Engineer: A lysine on a helix of the target, uracil-DNA glycosylase from Chlorobiota bacterium, faces two aspartates of our antibody Fv.

The target is: MTGDNLNYCPKHKTCPLFQGEMLASKKAQEIYMRIYCTAGEKGRNRCKRFMLVKAGYSSPDDLMPNDERTLEQIIKEL

The starting design is: VH: EVQLVESGGGLVQPGGSLRLSCAASGFTISDKFIHWVRQAPGKGLEWVAYILSLISMKSYADSVKGRFTISADTSKNTAYLQMNSLRAEDTAVYYCARLSLRQVDDENGPSPQGFDYWGQGTLVTVSS VL: DIQMTQSPSSLSASVGDRVTITCRASQSIDSDLAWYQQKPGKAPKLLIYSASTLQSGVPSRFSGSRSGTDFTLTISSLQPEDFATYYCQQTLGFEATFGQGTKVEIK

The two are predicted to dock like this:
Amino acid sequence: MTGDNLNYCPKHKTCPLFQGEMLASKKAQEIYMRIYCTAGEKGRNRCKRFMLVKAGYSSPDDLMPNDERTLEQIIKEL
Amino acid sequence: EVQLVESGGGLVQPGGSLRLSCAASGFTISDKFIHWVRQAPGKGLEWVAYILSLISMKSYADSVKGRFTISADTSKNTAYLQMNSLRAEDTAVYYCARLSLRQVDDENGPSPQGFDYWGQGTLVTVSS
Amino acid sequence: DIQMTQSPSSLSASVGDRVTITCRASQSIDSDLAWYQQKPGKAPKLLIYSASTLQSGVPSRFSGSRSGTDFTLTISSLQPEDFATYYCQQTLGFEATFGQGTKVEIK
């Protein structure tokens, strides 16, 4: 069992972005990881993927953390 | 040494357009947050927009949405602010600034910590 | 939307005075607050980030503190070069919001 990593998003094991499955660019991946996925509570609360899951919805595999739509708009378009 | 130099300000009529440049040296802009902050004569600071060009991350203040477009040319290490449909209330000194992104506690990763580098500003005057 | 309410809008003080400026956030922003100094004709200069951490090169007479959503910038003994306008800024996210400024003038 790995220890607690409070900086990691709680959904990291199932998130395709965290798992490196959504982007080809390693540098882009590193930036998303740094400012969202491993950035603690403040980071994940900025992430549209996490906000959607926290609101009770499944996150589409093409939804990026920095999507410009509001959460309400994203939900409507699911 | 880190430097930001704004250019492109001037006098323009209401409804006109102007493109501001923010030339960066001493660092590569592609993985840094570059902001525009403006200050009307005798007034306070107002955030306008930011870009993180490597991941196409942008945001605008409500007062400029639909009229202003922020962009970057990484080959020139330069950010731009295209300002369309200009109004008298857009009259200001426009600064570009670099956001400091730092880890400041053990419970969170790097987060915004204010603007540690600013340009000298470029004046935009929107007047008949 | 987070609003930053800064007070006072101006104050007069003498060299050697203790000066206190306050900034209130309209909602919780943790300690995500920066303070800037701006002199006429110049760009702002970062003084303090994370509510209380001094930026490199800033004199120790400057300090910042937080109580809930109330933030304070203190200059313990005002110097001639400290006559300027001071701004707070929330840094919770990437979209900045500034207070309206506090002008510190010579008495």

Analyst: That is target K42, meeting light-chain (LC) D30 and D32, with each chain numbered sequentially. Heavy-chain (HC) CDR-H2 covers target A28, I31 and Y32, while CDR-H3 reaches N7 and A39. All structures and outcomes here are computed, with no experiment behind them.

Engineer: In the first trial, would HC S56→R/LC F94→G hurt the grip?

Analyst: Yes, predicted binding weakens, and no reliable pose emerges. Glycine removes the ring resting on target I35 and R46, while arginine adds bulk where serine grazed target N66. Either could be responsible.

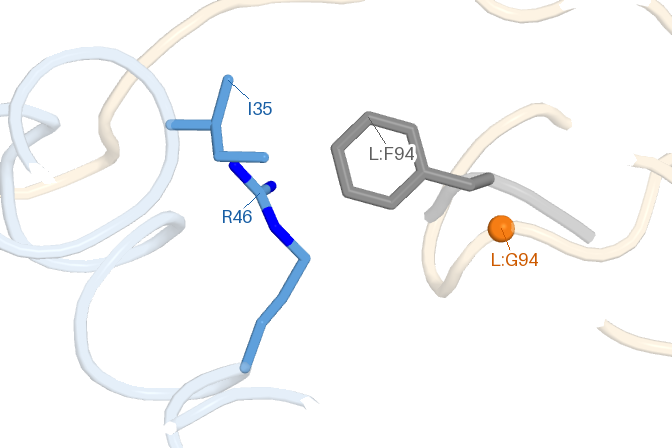
LC F94→G, overlaid on the earlier pose near target I35 and R46, with old side chains gray, new ones orange and target residues blue. These views use one predicted model apiece and draw its polar contacts as dashes; a bond that most other predictions lack is treated as absent in the text.

Engineer: Does HC F33→H/I55→K make a better binder?

Analyst: No, a predicted worse one, with uncertain placement. F33 brushed target I35, and I55 nestled against A28, I31 and Y32. Both substitutions bring polarity to a hydrophobic patch, a plausible cost.

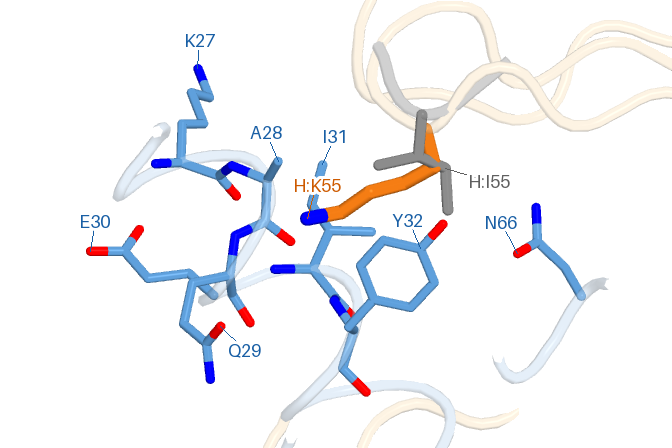
HC I55→K, overlaid on the earlier pose near target A28, I31 and Y32.

Engineer: Which binds more tightly, HC D31→N/M57→T or the current lead?

Analyst: The lead is predicted to; the variant has no dependable pose. Asparagine cannot keep D31's salt bridge to target K27, and threonine may fall short of target N66, which methionine touched.

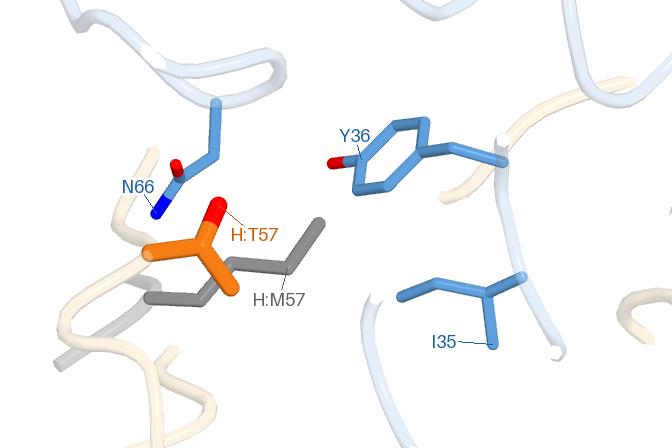
HC M57→T beside target I35, Y36 and N66.

Engineer: Does LC D30→L weaken or strengthen the association?

Analyst: Neither, as modelled, so the lead stays. Leucine only skims target K42, where aspartate packed. HC D31 loses its salt bridge, but new CDR-H3 contacts with target N7 and A39 may compensate.

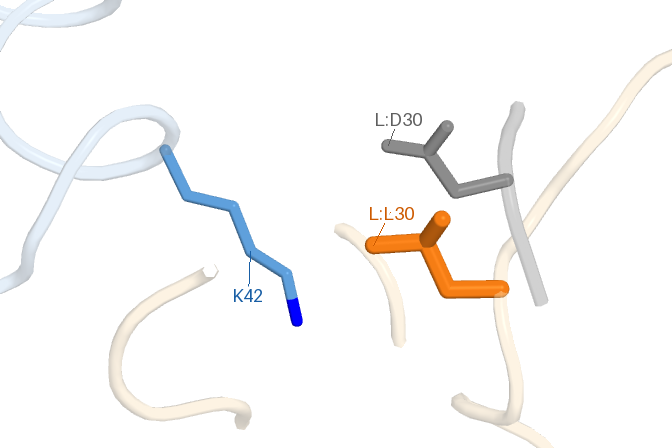
LC D30→L beside target K42.

Engineer: Would HC I55→F be worth keeping?

Analyst: No, predicted binding declines and the pose becomes doubtful. Phenylalanine is still hydrophobic, so its ring may simply be too large for the space among target A28, I31 and Y32.

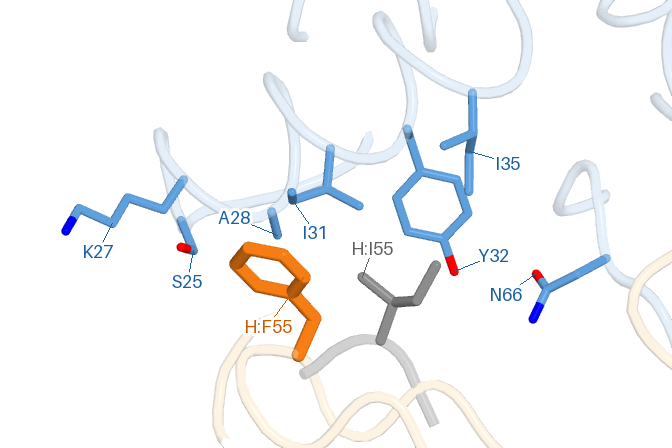
HC I55→F near target A28, I31 and Y32.

Engineer: Would HC F33→Y bind any differently?

Analyst: Yes, more weakly in the prediction, with no settled pose. F33's light touch on target I35 hardly explains that, though histidine and tyrosine both add polarity, which this spot may dislike.

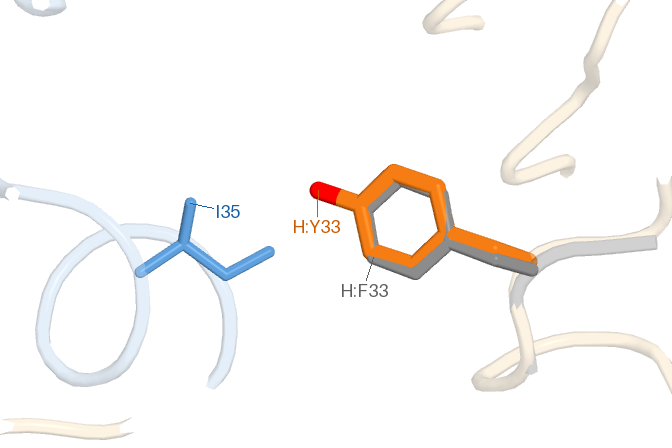
HC F33→Y beside target I35.

Engineer: Would HC L52→I/G109→E hurt the grip?

Analyst: No, binding is expected to hold steady, and the lead stands. Isoleucine still grazes target I31. Glutamate gives up glycine's backbone hydrogen bond to target A39 and only brushes N7, while HC P110 gains packing on A39.

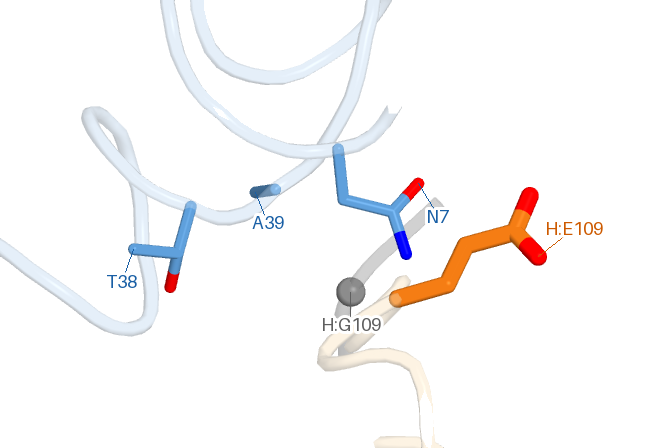
HC G109→E near target N7, T38 and A39.

Engineer: Does HC I55→L make a better binder?

Analyst: No, a worse one by prediction, again without a trustworthy pose. Leucine matches isoleucine in size, suggesting that target A28, I31 and Y32 favor isoleucine's particular branching.

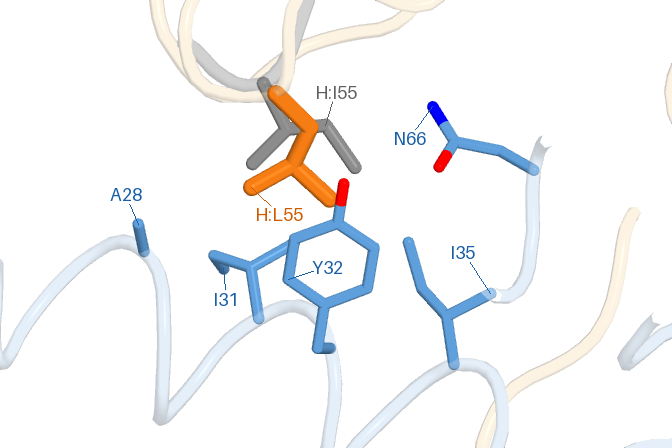
HC I55→L near target A28, I31 and Y32.

Engineer: Which binds more tightly, HC Q103→L/P110→S or the current lead?

Analyst: The variant, as predicted, and it becomes the lead. Proline barely reached target R34; serine packs against it and forms a backbone hydrogen bond, perhaps helped by the amide hydrogen proline lacks. L103 makes no steady contact, whereas glutamine grazed target N7. The pose also shifts, bringing LC L92 onto target K42, so credit cannot be divided.

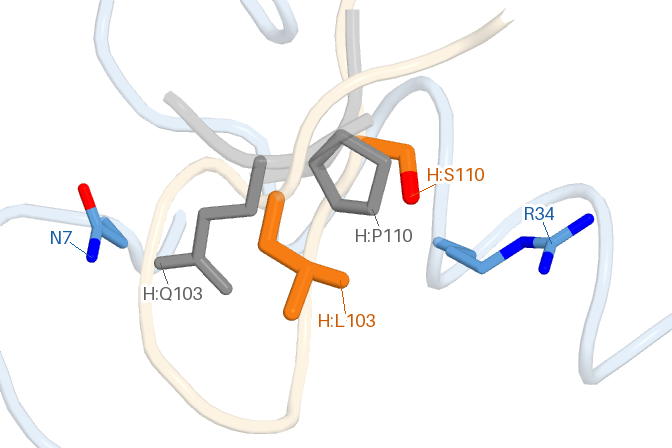
HC Q103→L/P110→S with target N7 and R34.

Engineer: Does HC L52→Y weaken or strengthen the association?

Analyst: It weakens it sharply in the model, leaving no credible pose. Leucine lay lightly against target I31 and I35. Isoleucine was tolerated in an earlier pair, so tyrosine's larger ring probably crowds this spot.

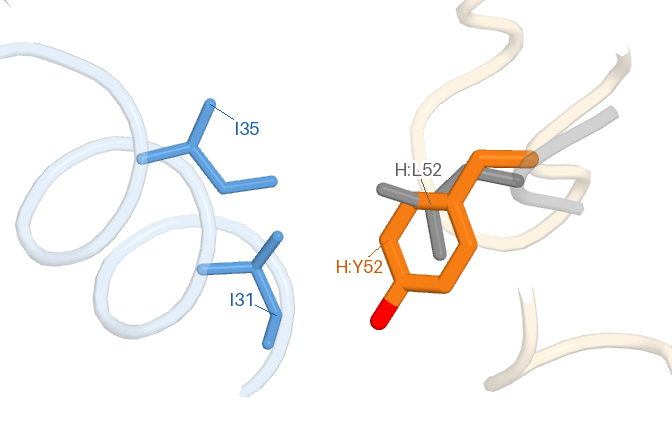
HC L52→Y beside target I31 and I35.

Engineer: Would HC L54→R/V104→Q be worth keeping?

Analyst: Not especially; predicted binding barely changes. Arginine keeps leucine's contacts with target K27 and I31 and adds A28. Glutamine trades valine's packing on target A39 for a backbone hydrogen bond with N7, while HC S110's bond to R34 disappears.

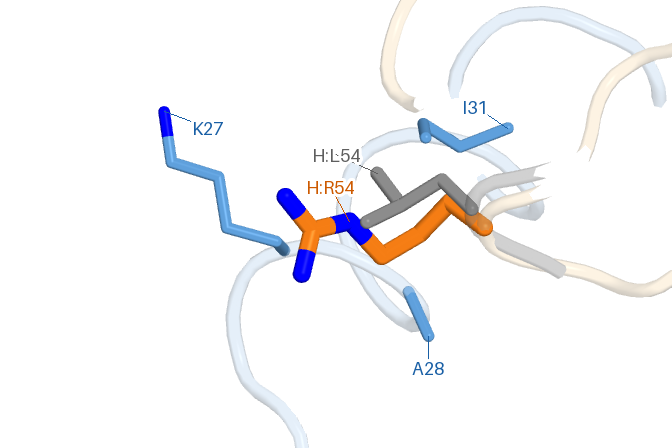
HC L54→R beside target K27, A28 and I31.

Engineer: Would LC L92→D bind any differently?

Analyst: Yes, more strongly by prediction, making it the new lead. Aspartate keeps leucine's packing on target K42 and backbone hydrogen bond with R46, and adds a salt bridge to K42. LC I29's backbone also bonds to that lysine, and positively charged HC R102 is no longer close to it. Better charge matching is the likely reason.

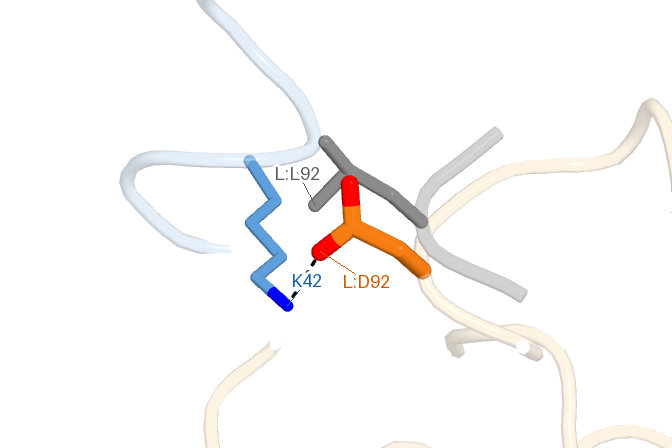
LC L92→D beside target K42.

Engineer: Would HC D105→T/LC F94→M hurt the grip?

Analyst: Yes, predicted binding falls steeply, with no convincing pose. D105 hydrogen-bonded to target N5 and N7, and F94 lay against I35 and R46. Losing the carboxylate, the flat ring or both could explain it.

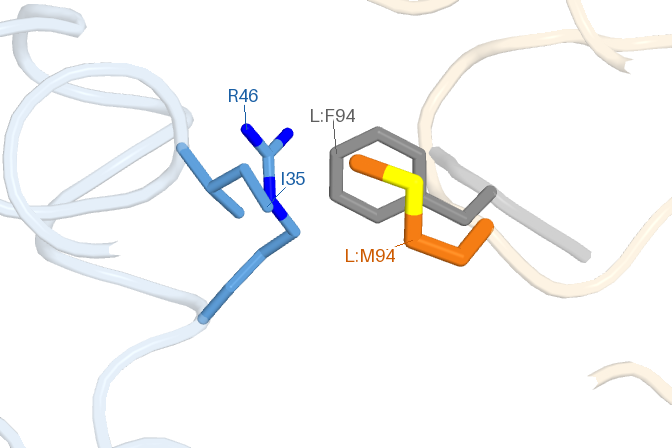
LC F94→M beside target I35 and R46.

Engineer: Does HC D31→E/L101→F make a better binder?

Analyst: No, a predicted worse one. Glutamate reaches target K27 where aspartate grazed I31, and phenylalanine packs on R34 where leucine grazed I35. However, hydrogen bonds from HC D105 to target N7 and HC S110 to R34 vanish, possibly outweighing that packing.

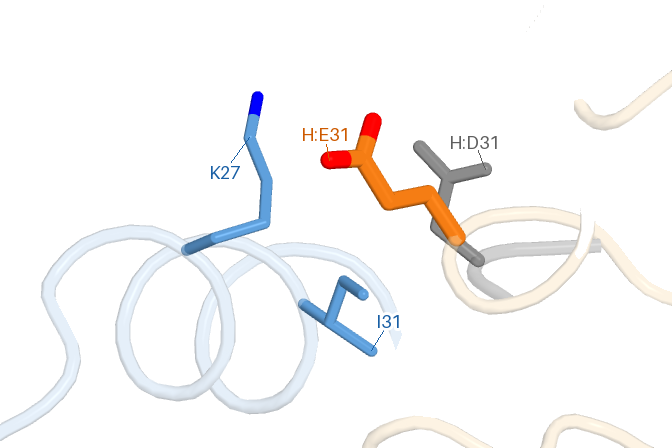
HC D31→E near target K27 and I31.

Engineer: Which binds more tightly, HC S56→L/V104→L or the current lead?

Analyst: The variant is predicted to, and takes over as lead. L56, like serine, just skims target N66 and E68. The longer L104 keeps valine's contact with target A39 and adds N7, while HC D106 gains hydrogen bonds to N5 and N7. That points toward position 104, without isolating it.

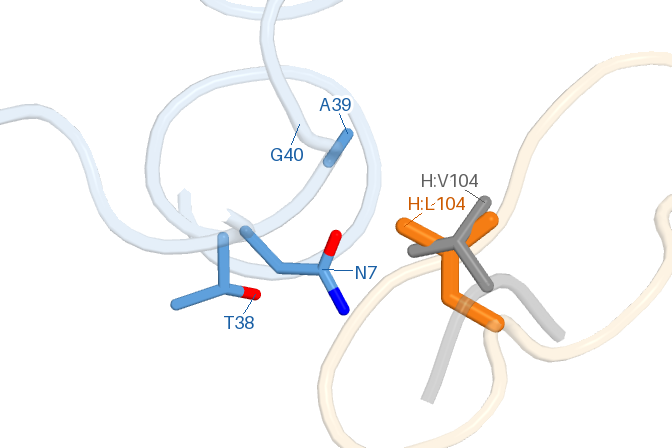
HC V104→L near target N7 and A39.

Engineer: Does HC N108→E/G109→V weaken or strengthen the association?

Analyst: It weakens it greatly, as computed. Glutamate loses asparagine's packing on target Y8 and backbone hydrogen bond with T38, and only brushes R34. Valine presses on target N7 and A39, where glycine made little contact, while HC L104 loses both. Valine may be displacing that leucine.

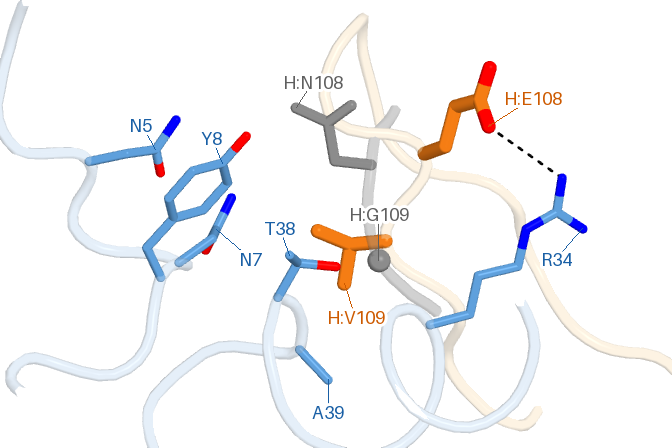
HC N108→E/G109→V near target N7, Y8, T38 and A39.

Engineer: Would HC L56→V be worth keeping?

Analyst: Not especially; modelled binding is about the same, so leucine stays. Both side chains barely reach target N66 and E68, which suggests this position contributes little directly.

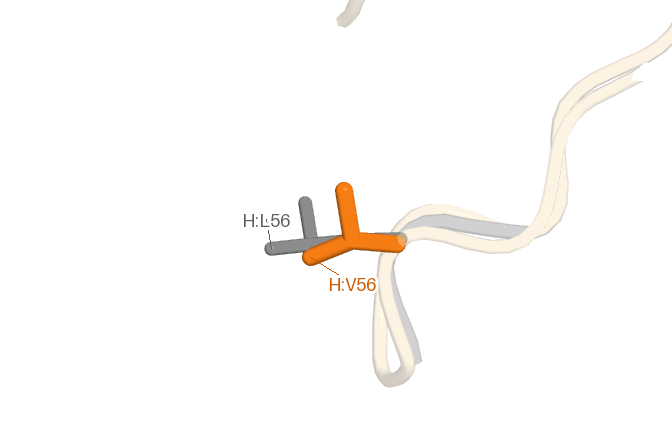
HC L56→V, with no target residue close enough to draw.

Engineer: Would HC L101→F/D106→E bind any differently?

Analyst: Yes, more weakly in the prediction. F101 grazes target I35 as leucine did. Glutamate loses aspartate's hydrogen bonds to target N5 and N7, perhaps through its extra length, though HC N108 picks up contacts there. L101→F appears in both weaker pairs containing D31→E or D106→E, so it may share the blame.

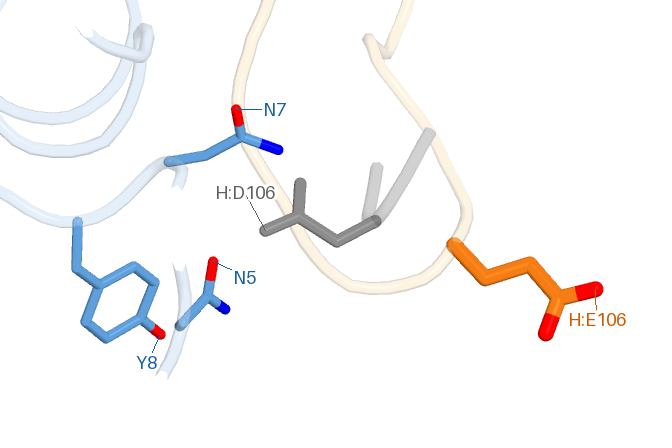
HC D106→E near target N5, N7 and Y8.

Engineer: Which design comes out best overall?

Analyst: The one carrying HC S56→L/Q103→L/V104→L/P110→S and LC L92→D. It is predicted to bind far better than the start, with a confidently modelled interface.

Its sequence is: VH: EVQLVESGGGLVQPGGSLRLSCAASGFTISDKFIHWVRQAPGKGLEWVAYILSLILMKSYADSVKGRFTISADTSKNTAYLQMNSLRAEDTAVYYCARLSLRLLDDENGSSPQGFDYWGQGTLVTVSS VL: DIQMTQSPSSLSASVGDRVTITCRASQSIDSDLAWYQQKPGKAPKLLIYSASTLQSGVPSRFSGSRSGTDFTLTISSLQPEDFATYYCQQTDGFEATFGQGTKVEIK

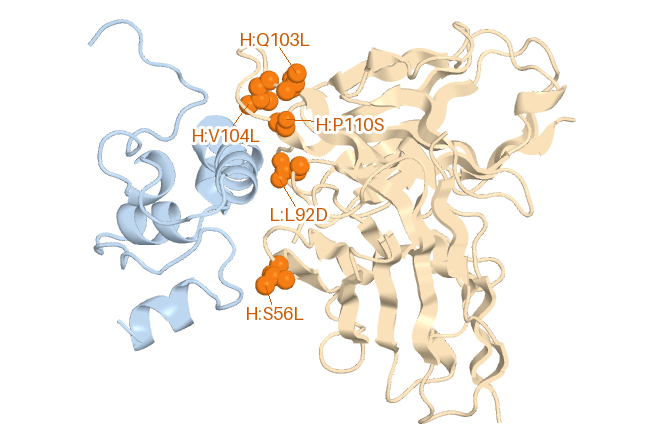
The final complex, with the target pale blue, the binder pale orange and substituted side chains as orange spheres.

Engineer: What does this target want from a binder?

Analyst: The predictions favor acidic side chains around target K42: LC D92 alongside D32 and D30, although D30 was replaceable early on. The hydrophobic helix face, target A28, I31, Y32 and I35, suits closely fitted nonpolar residues, especially HC I55 and F33, with HC M57 and LC F94 also covering I35.

In CDR-H3, they favor short hydrogen-bonding aspartates at HC 105 and 106 for target N5 and N7, leucine at 104 against N7 and A39, asparagine at 108 by Y8 and T38, and serine at 110 against R34. That evidence comes from paired substitutions, so individual roles are less certain.

HC 54 and 56 appear more forgiving. The predictions argue against tyrosine at HC 33 or 52, against even conservative replacement of HC I55 and, more tentatively, against removing the LC F94 ring or adding bulk at HC 101 or at 108 and 109 together.